Engineer: The target is a DUF6504 family protein from Rhodobacterales, possibly just one domain of it, and the binder is a nanobody.

Target sequence: MPRPLLLWRPEPVTAPDTPRPPRTFRWRGRDWQASAQTGPERIAPEWWLDDPDWRSGPRDYWRVDTDRGERLWLFYAHGGATSSGWFCQGSFA

Starting nanobody: EVQLQASGGGFVQPGGSLRLSCAASGYLGIIPGVGWFRQAPGKEREFVSAINLRSPSVTYYADSVKGRFTISRDNSKNTVYLQMNSLRAEDTATYYCAPLLGITESGRPLVPDYWGQGTQVTVSS

Backbone model:
């Protein structure tokens, strides 16, 4: 039986610092290759403005399928009070 | 990691009340929010309510339940509740709670594709 999908605290992803989702990226000590990317979906400001753990500026969420079958939520943080960059926050499927 | 489980459904007469529970297996504070959804037989799943776990005064309600349903959290029990008052036959559905990344500027809830078991609410005279 498939496991329920999980969200976790945002984890940094090593990728070019640009709003365009990466074709390749490093996450959890491994290199990944995206096979499909769907997005962006920008969340409303109240979902990042007052969160001391995730004060990222605007976030653009992307559903990213990898060549290994992972189905990941990545987001690009536009870098409000913190540096901009890419993060992974869970599985969408 | 957080997994959510809905419970508290049952049979109730029109005008009655029920309180649903959404219990977390992990620390609720690692997810941005919780949303309640419902699905009646033959219908598509619809949004009911949502709460921002970092700013719990930020809550959302579908027009069909506004004024009758209240979403809240209880930090001591790691649980989100949906208080349903003035229940109507059209509220009959399976209710699900799901972790919520946020709500888009257009009002779309960002949730995973698959959810846990729901809890049945049946309103009939």
């Amino acid at each position: 039986m498939p496991r329920p999908l999980l969200l976790w605290r945002p984890e940094p992803v090593t990728a070019p610092d640009t709003p365009r989702p990466p074709r390749t990226f490093r996450w959890r000590g491994r290199d990944w290759q995206a096979s499909a990317q769907t997005g962006p979906e920008r969340i409303a400001p109240e979902w990042w403005l007052d969160d001391p753990d995730w004060r990222s500026g605007p976030r653009d969420y992307w559903r990213v399928d990898t060549d290994r079958g992972e189905r990941l939520w990545l987001f690009y943080a536009h870098g409000g009070a913190t540096s901009s960059g890419w993060f992974c926050q869970g599985s969408f499927a | 990691e957080v997994q959510l489980q809905a419970s508290g459904g049952g049979f109730v007469q029109p005008g009655g009340s029920l309180r649903l529970s959404c219990a977390a297996s992990g620390y609720l504070g690692i997810i941005p929010g919780v949303g309640w959804f419902r699905q009646a037989p033959g219908k598509e799943r619809e949004f009911v309510s949502a709460i921002n776990l970092r700013s719990p005064s930020v809550t959302y309600y579908a027009d069909s339940v506004k004024g009758r349903f209240t979403i809240s959290r209880d930090n001591s029990k790691n649980t989100v509740y949906l208080q349903m008052n003035s229940l109507r036959a059209e509220d009959t559905a399976t209710y699900y709670c799901a972790p919520l990344l946020g709500i888009t500027e257009s009002g779309r809830p960002l949730v995973p594709d698959y959810w846990g078991q729901g809890t049945q609410v049946t309103v009939s005279s």

What is the site like?

Analyst: It combines the target's Leu5 to Leu7, a stretch from Glu41 to Trp54 with Trp47 in a helix, and strand residues including Tyr61, Arg63 and Trp73. Numbering is sequential along each chain, without an antibody scheme. All structures and outcomes here are computed, with no experimental check.

Engineer: Does mutating the binder's glycine 33 to phenylalanine and leucine 110 to histidine tend to improve or spoil binding?

Analyst: It is predicted to spoil it badly, leaving no reliable pose. Gly33 in CDR1 grazes the target's Trp47, and Leu110 in CDR3 rests against its Glu41, Ile43 and Tyr61. Crowding or lost hydrophobic packing could be responsible.

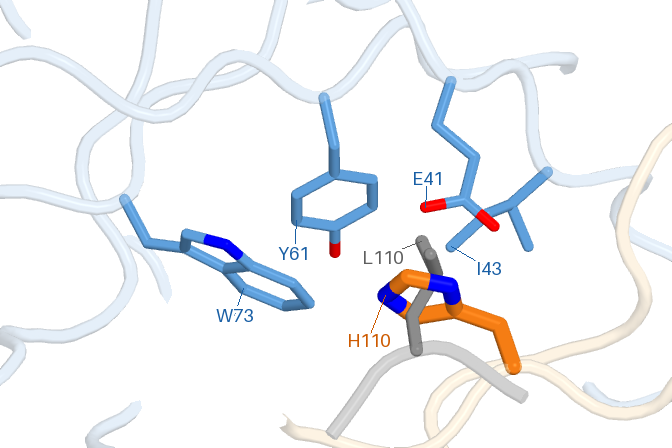
Leucine 110 to histidine beside Glu41, Ile43, Tyr61 and Trp73, with the old side chain gray, the new orange and the target blue. Throughout, dashed lines are the polar contacts of just the one model drawn; the description keeps to bonds found in a majority of the models.

Engineer: Is the effect of glycine 33 to serine plus glycine 102 to asparagine positive, negative or null?

Analyst: Strongly negative in the prediction, with no dependable pose. Both glycines lie near the target's Trp47, and Gly102 in CDR3 also brushes Ile43. Either may lack room for a side chain.

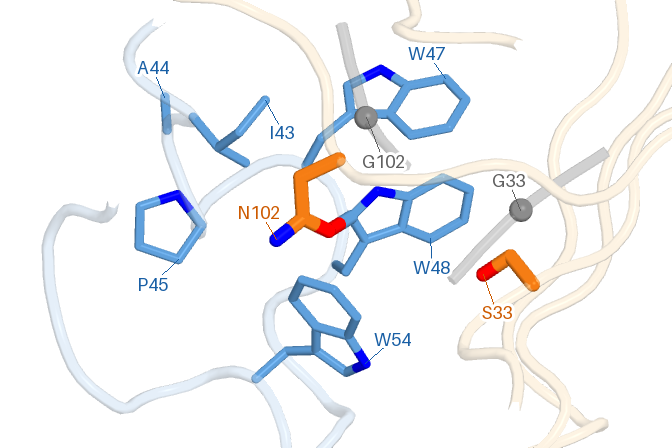
Glycine 33 to serine and glycine 102 to asparagine, with the target's Ile43, Trp47 and neighbors.

Engineer: Imagine serine 55 to glutamine with valine 111 to phenylalanine. How would affinity compare?

Analyst: Much lower, as modelled. Position 55 in CDR2 trades a faint contact with the target's Asp50 for one with Leu49. Position 111 in CDR3 still skims Trp73 but leaves Arg63. Such small changes don't explain the drop.

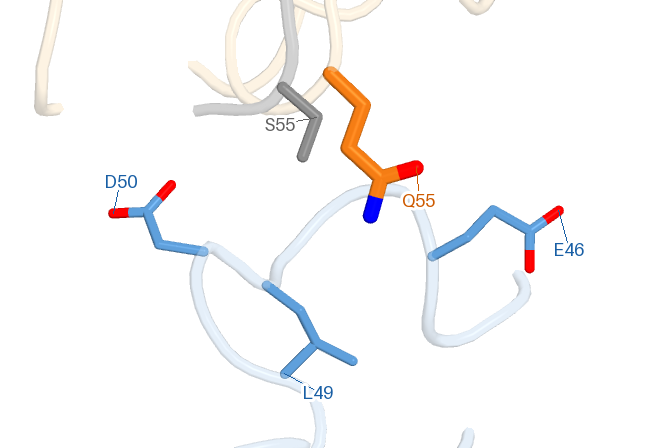
Serine 55 to glutamine near the target's Glu46, Leu49 and Asp50.

Engineer: Does asparagine 52 to isoleucine help or hurt?

Analyst: It is expected to hurt greatly, and the pose becomes uncertain. Asn52 in CDR2 hydrogen-bonds to the target's Glu46 backbone and lies against Trp47. Isoleucine's side chain cannot make that bond, a likely cause.

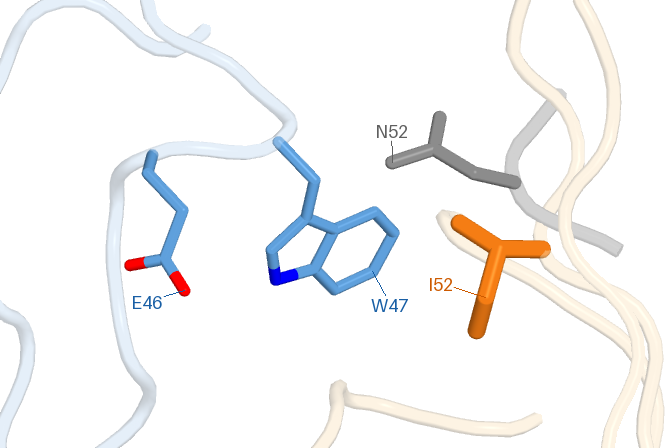
Asparagine 52 to isoleucine beside the target's Glu46 and Trp47.

Engineer: What is the effect of arginine 108 to tyrosine?

Analyst: Sharply negative in the prediction, without a credible pose. Arg108 in CDR3 forms a salt bridge with the target's Glu41, which apparently outweighs any repulsion from nearby Arg63. Tyrosine has no charge to replace it.

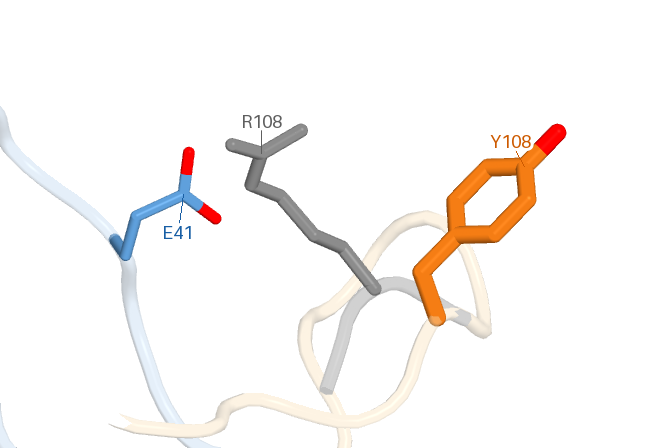
Arginine 108 to tyrosine beside the target's Glu41.

Engineer: How would a mutant with tyrosine 114 to valine compare?

Analyst: Its predicted affinity is higher, making it the current lead. The tyrosine in CDR3 hardly reaches the target's Leu5, whereas valine settles against Leu6, probably a better hydrophobic fit. The binder's Asn52 also gains a hydrogen bond to Asp51, while its framework Tyr60 loses those to Glu46 and Trp47.

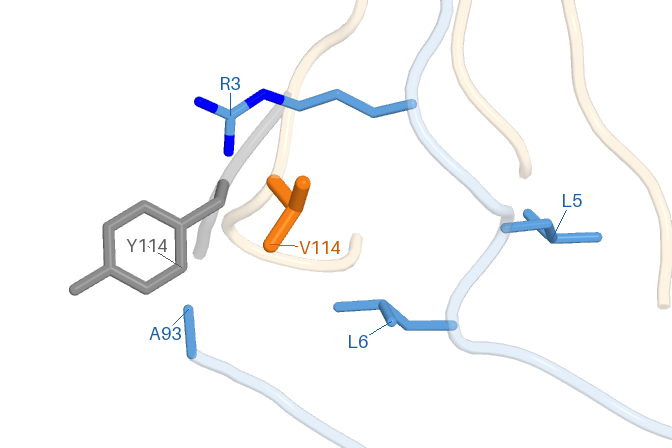
Tyrosine 114 to valine near the target's Arg3, Leu5, Leu6 and Ala93.

Engineer: Does glutamate 105 to tyrosine improve or spoil binding?

Analyst: It is predicted to spoil it severely, and no convincing pose remains. Glu105 in CDR3 pairs backbone to backbone with the target's Arg42 and contacts Ala44. A bulky, uncharged ring may disturb that pairing.

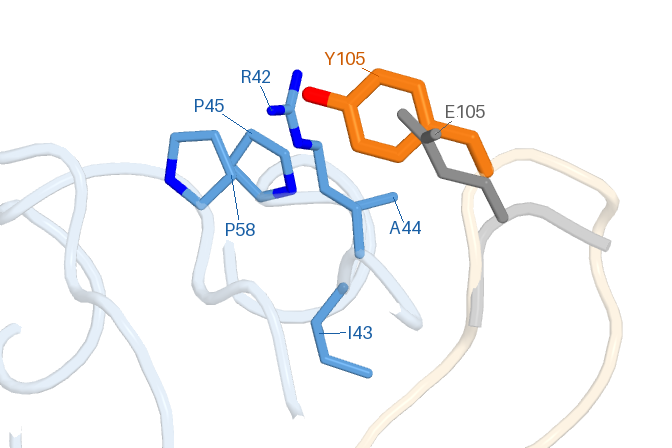
Glutamate 105 to tyrosine near the target's Arg42, Ala44 and Pro45.

Engineer: Is proline 32 to arginine positive, negative or null?

Analyst: Negative, as computed. Pro32 in CDR1 only brushes the target's Trp47 and Gln89. Arginine lies against Trp47 and Trp54 and forms a salt bridge with Asp51, but the binder's Asn52 loses its hydrogen bonds to Trp47 and Asp51. The new contacts may come at CDR2's expense.

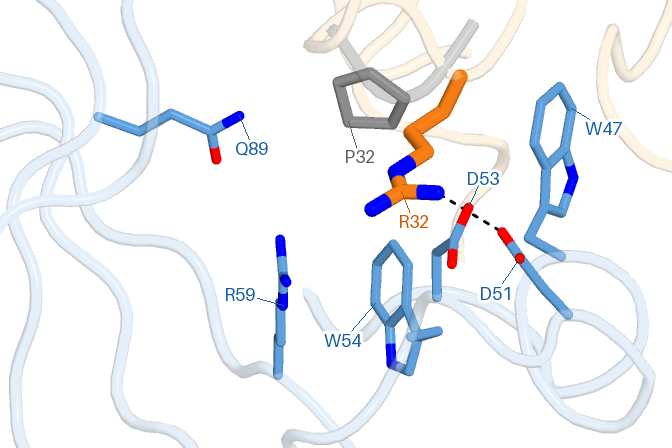
Proline 32 to arginine among the target's Trp47, Asp51, Trp54 and Gln89.

Engineer: Imagine the current lead with proline 112 to threonine. How would it fare?

Analyst: Affinity is predicted to rise, so this mutation is kept. Proline at this CDR3 position contacts the target's Leu7, while threonine reaches Leu6 too. The binder's Leu110 also gains packing against Ile43, suggesting a better-seated loop.

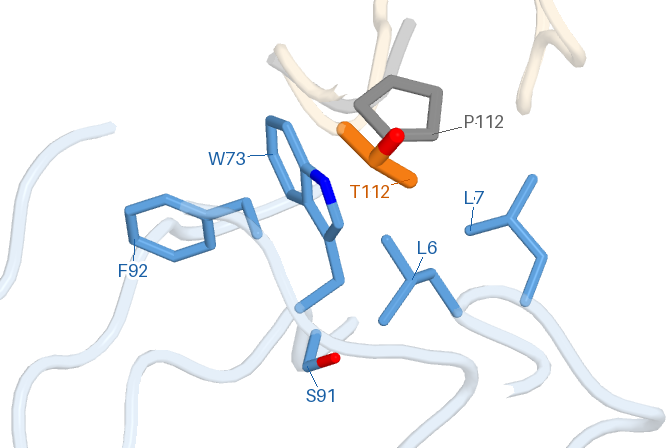
Proline 112 to threonine near the target's Leu6, Leu7 and Trp73.

Engineer: Does proline 32 to valine tend to help or hurt?

Analyst: It hurts considerably in the prediction. Valine replaces proline's light contacts with packing against the target's Trp47 and Trp54, but the binder's Asn52 again loses Asp51, and its Ser55 loses a hydrogen bond to Asp50. Proline may preserve a shape that suits CDR2.

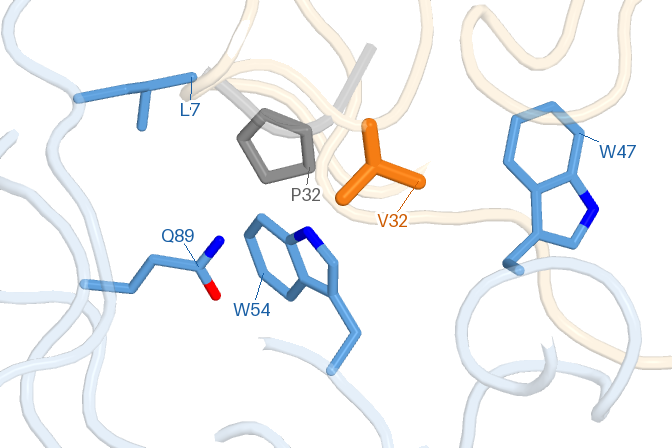
Proline 32 to valine near the target's Leu7, Trp47, Trp54 and Gln89.

Engineer: What is the effect of glycine 29 to proline with leucine 100 to isoleucine?

Analyst: Positive, as modelled, and both carry forward. Position 29 in CDR1 goes from no steady contact to grazing the target's Arg9. Position 100 in CDR3 goes from skimming Leu7 and Trp47 to resting firmly on Trp47. Loop stiffening or better packing could help, but neither mutation is tested alone.

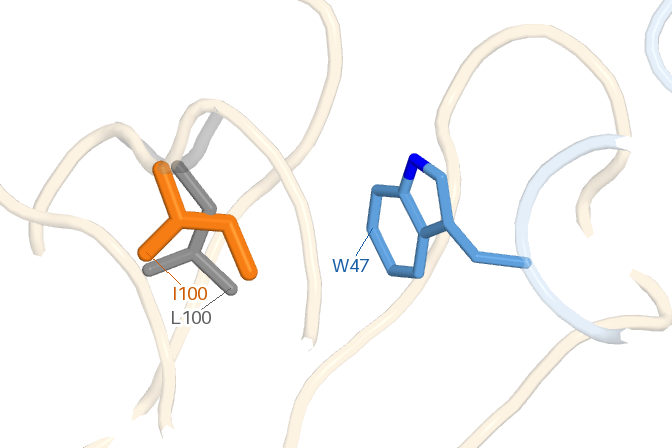
Leucine 100 to isoleucine beside the target's Trp47.

Engineer: Suppose we revert threonine 112 to proline. How would affinity compare?

Analyst: Lower, by prediction. In the current lead, Thr112 contacts the target's Leu6 and Leu7 and shares a backbone hydrogen bond with Ala93. Proline keeps only Leu7, perhaps because it lacks a backbone amide hydrogen. The binder's Val111 also loses its bond to Trp73, and Val114 leaves Leu6.

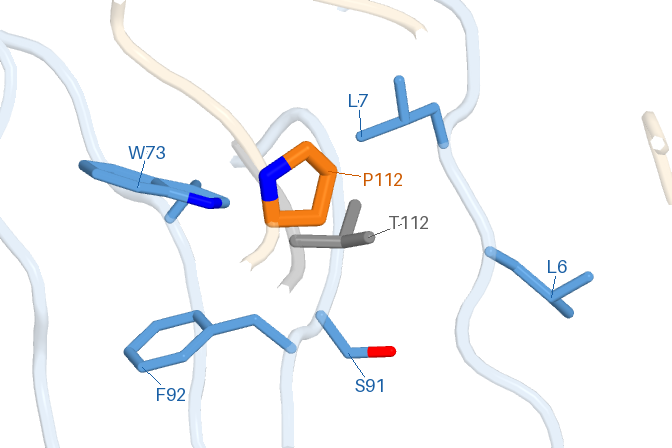
Threonine 112 to proline near the target's Leu6, Leu7 and Trp73.

Engineer: Does asparagine 52 to lysine plus threonine 112 to methionine improve or spoil binding?

Analyst: It is expected to spoil it heavily, and the pose moves. Lysine gains a salt bridge with the target's Asp50 but drops asparagine's hydrogen bonds to Trp47 and Asp51. Methionine contacts Leu6 and Trp73 but gives up Leu7 and Ala93. Either loss could matter.

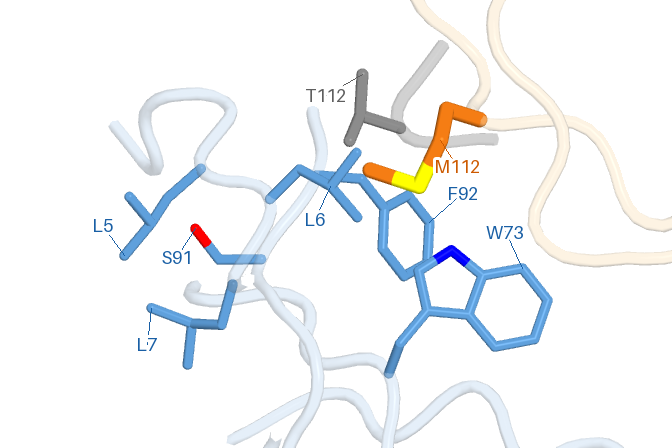
Threonine 112 to methionine near the target's Leu6, Leu7 and Trp73.

Engineer: Is glycine 102 to arginine positive, negative or null?

Analyst: Strongly negative in the prediction, with no trustworthy pose. Glycine sits lightly against the target's Ile43 and Trp47. Like the earlier mutant containing asparagine here, this suggests a tight space or a backbone shape that needs glycine.

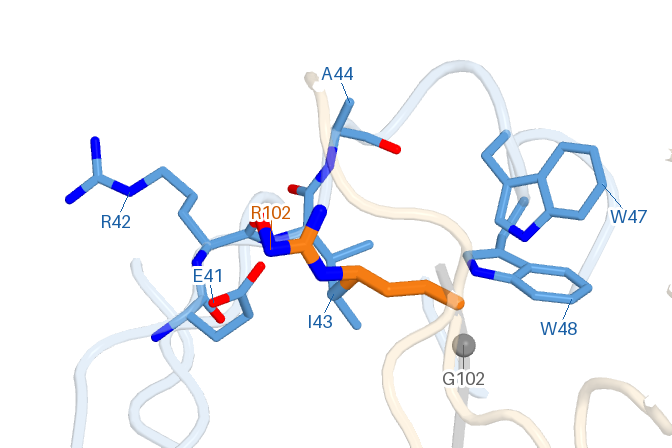
Glycine 102 to arginine near the target's Ile43, Ala44, Trp47 and Trp48.

Engineer: How would a mutant with isoleucine 103 to valine compare?

Analyst: Predicted affinity is comparable, so the current lead stays. Both residues at this CDR3 position bond to the target's Ala44 through the backbone and lie against Trp47. The extra carbon seems dispensable.

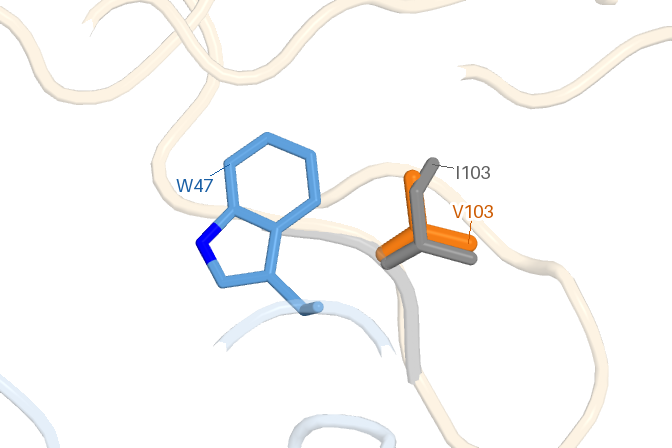
Isoleucine 103 to valine beside the target's Trp47.

Engineer: Does glutamate 105 to aspartate improve or spoil binding?

Analyst: It is predicted to do neither, and is not kept. Aspartate loses contact with the target's Ala44 and Pro45 but retains the backbone bond and packing with Arg42, which probably matter more.

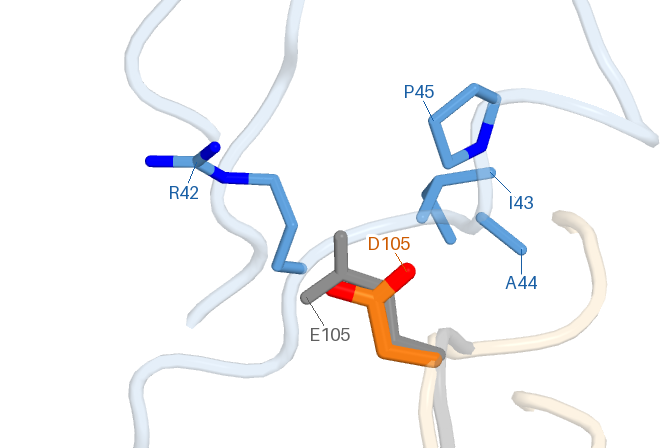
Glutamate 105 to aspartate near the target's Arg42, Ala44 and Pro45.

Engineer: Which design is best overall?

Analyst: The one combining glycine 29 to proline, leucine 100 to isoleucine, proline 112 to threonine and tyrosine 114 to valine. It is predicted to bind far better than the start, with a confidently modelled interface.

Final nanobody: EVQLQASGGGFVQPGGSLRLSCAASGYLPIIPGVGWFRQAPGKEREFVSAINLRSPSVTYYADSVKGRFTISRDNSKNTVYLQMNSLRAEDTATYYCAPILGITESGRPLVTDVWGQGTQVTVSS

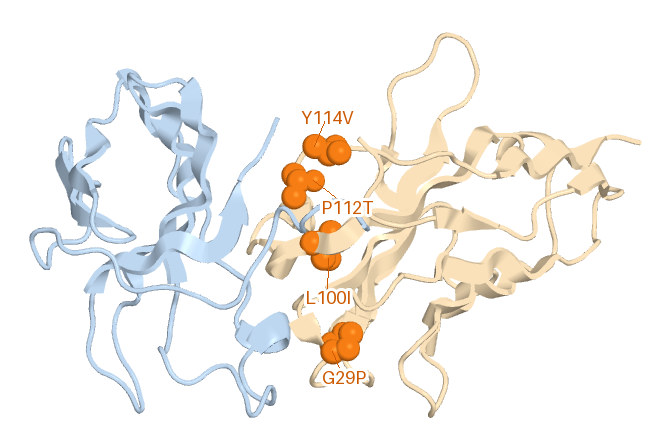
The final complex, target pale blue and binder pale orange, with side chains that differ from the start as orange spheres.

Engineer: So what does this target want from a binder?

Analyst: The predictions favor hydrophobic CDR3 side chains: Ile100 and either isoleucine or valine at 103 against the target's Trp47, Leu101 and Leu110 against its Tyr61 and Trp73, and a compact Val114 against its Leu6. They also favor backbone pairing, from binder positions 103, 105 and 112 to the target's Ala44, Arg42 and Ala93, with an acidic residue at 105 and threonine at 112. The binder's Asn52 supplies hydrogen bonds to Trp47 and Asp51, while its Arg108 and Asp113 meet opposite charges at Glu41 and Arg63.

They disfavor replacing the binder's Pro32, Asn52 or Arg108, a large side chain at 102, an aromatic ring at 105 and proline at 112. Extra contacts tend not to pay when existing hydrogen bonds are lost with them.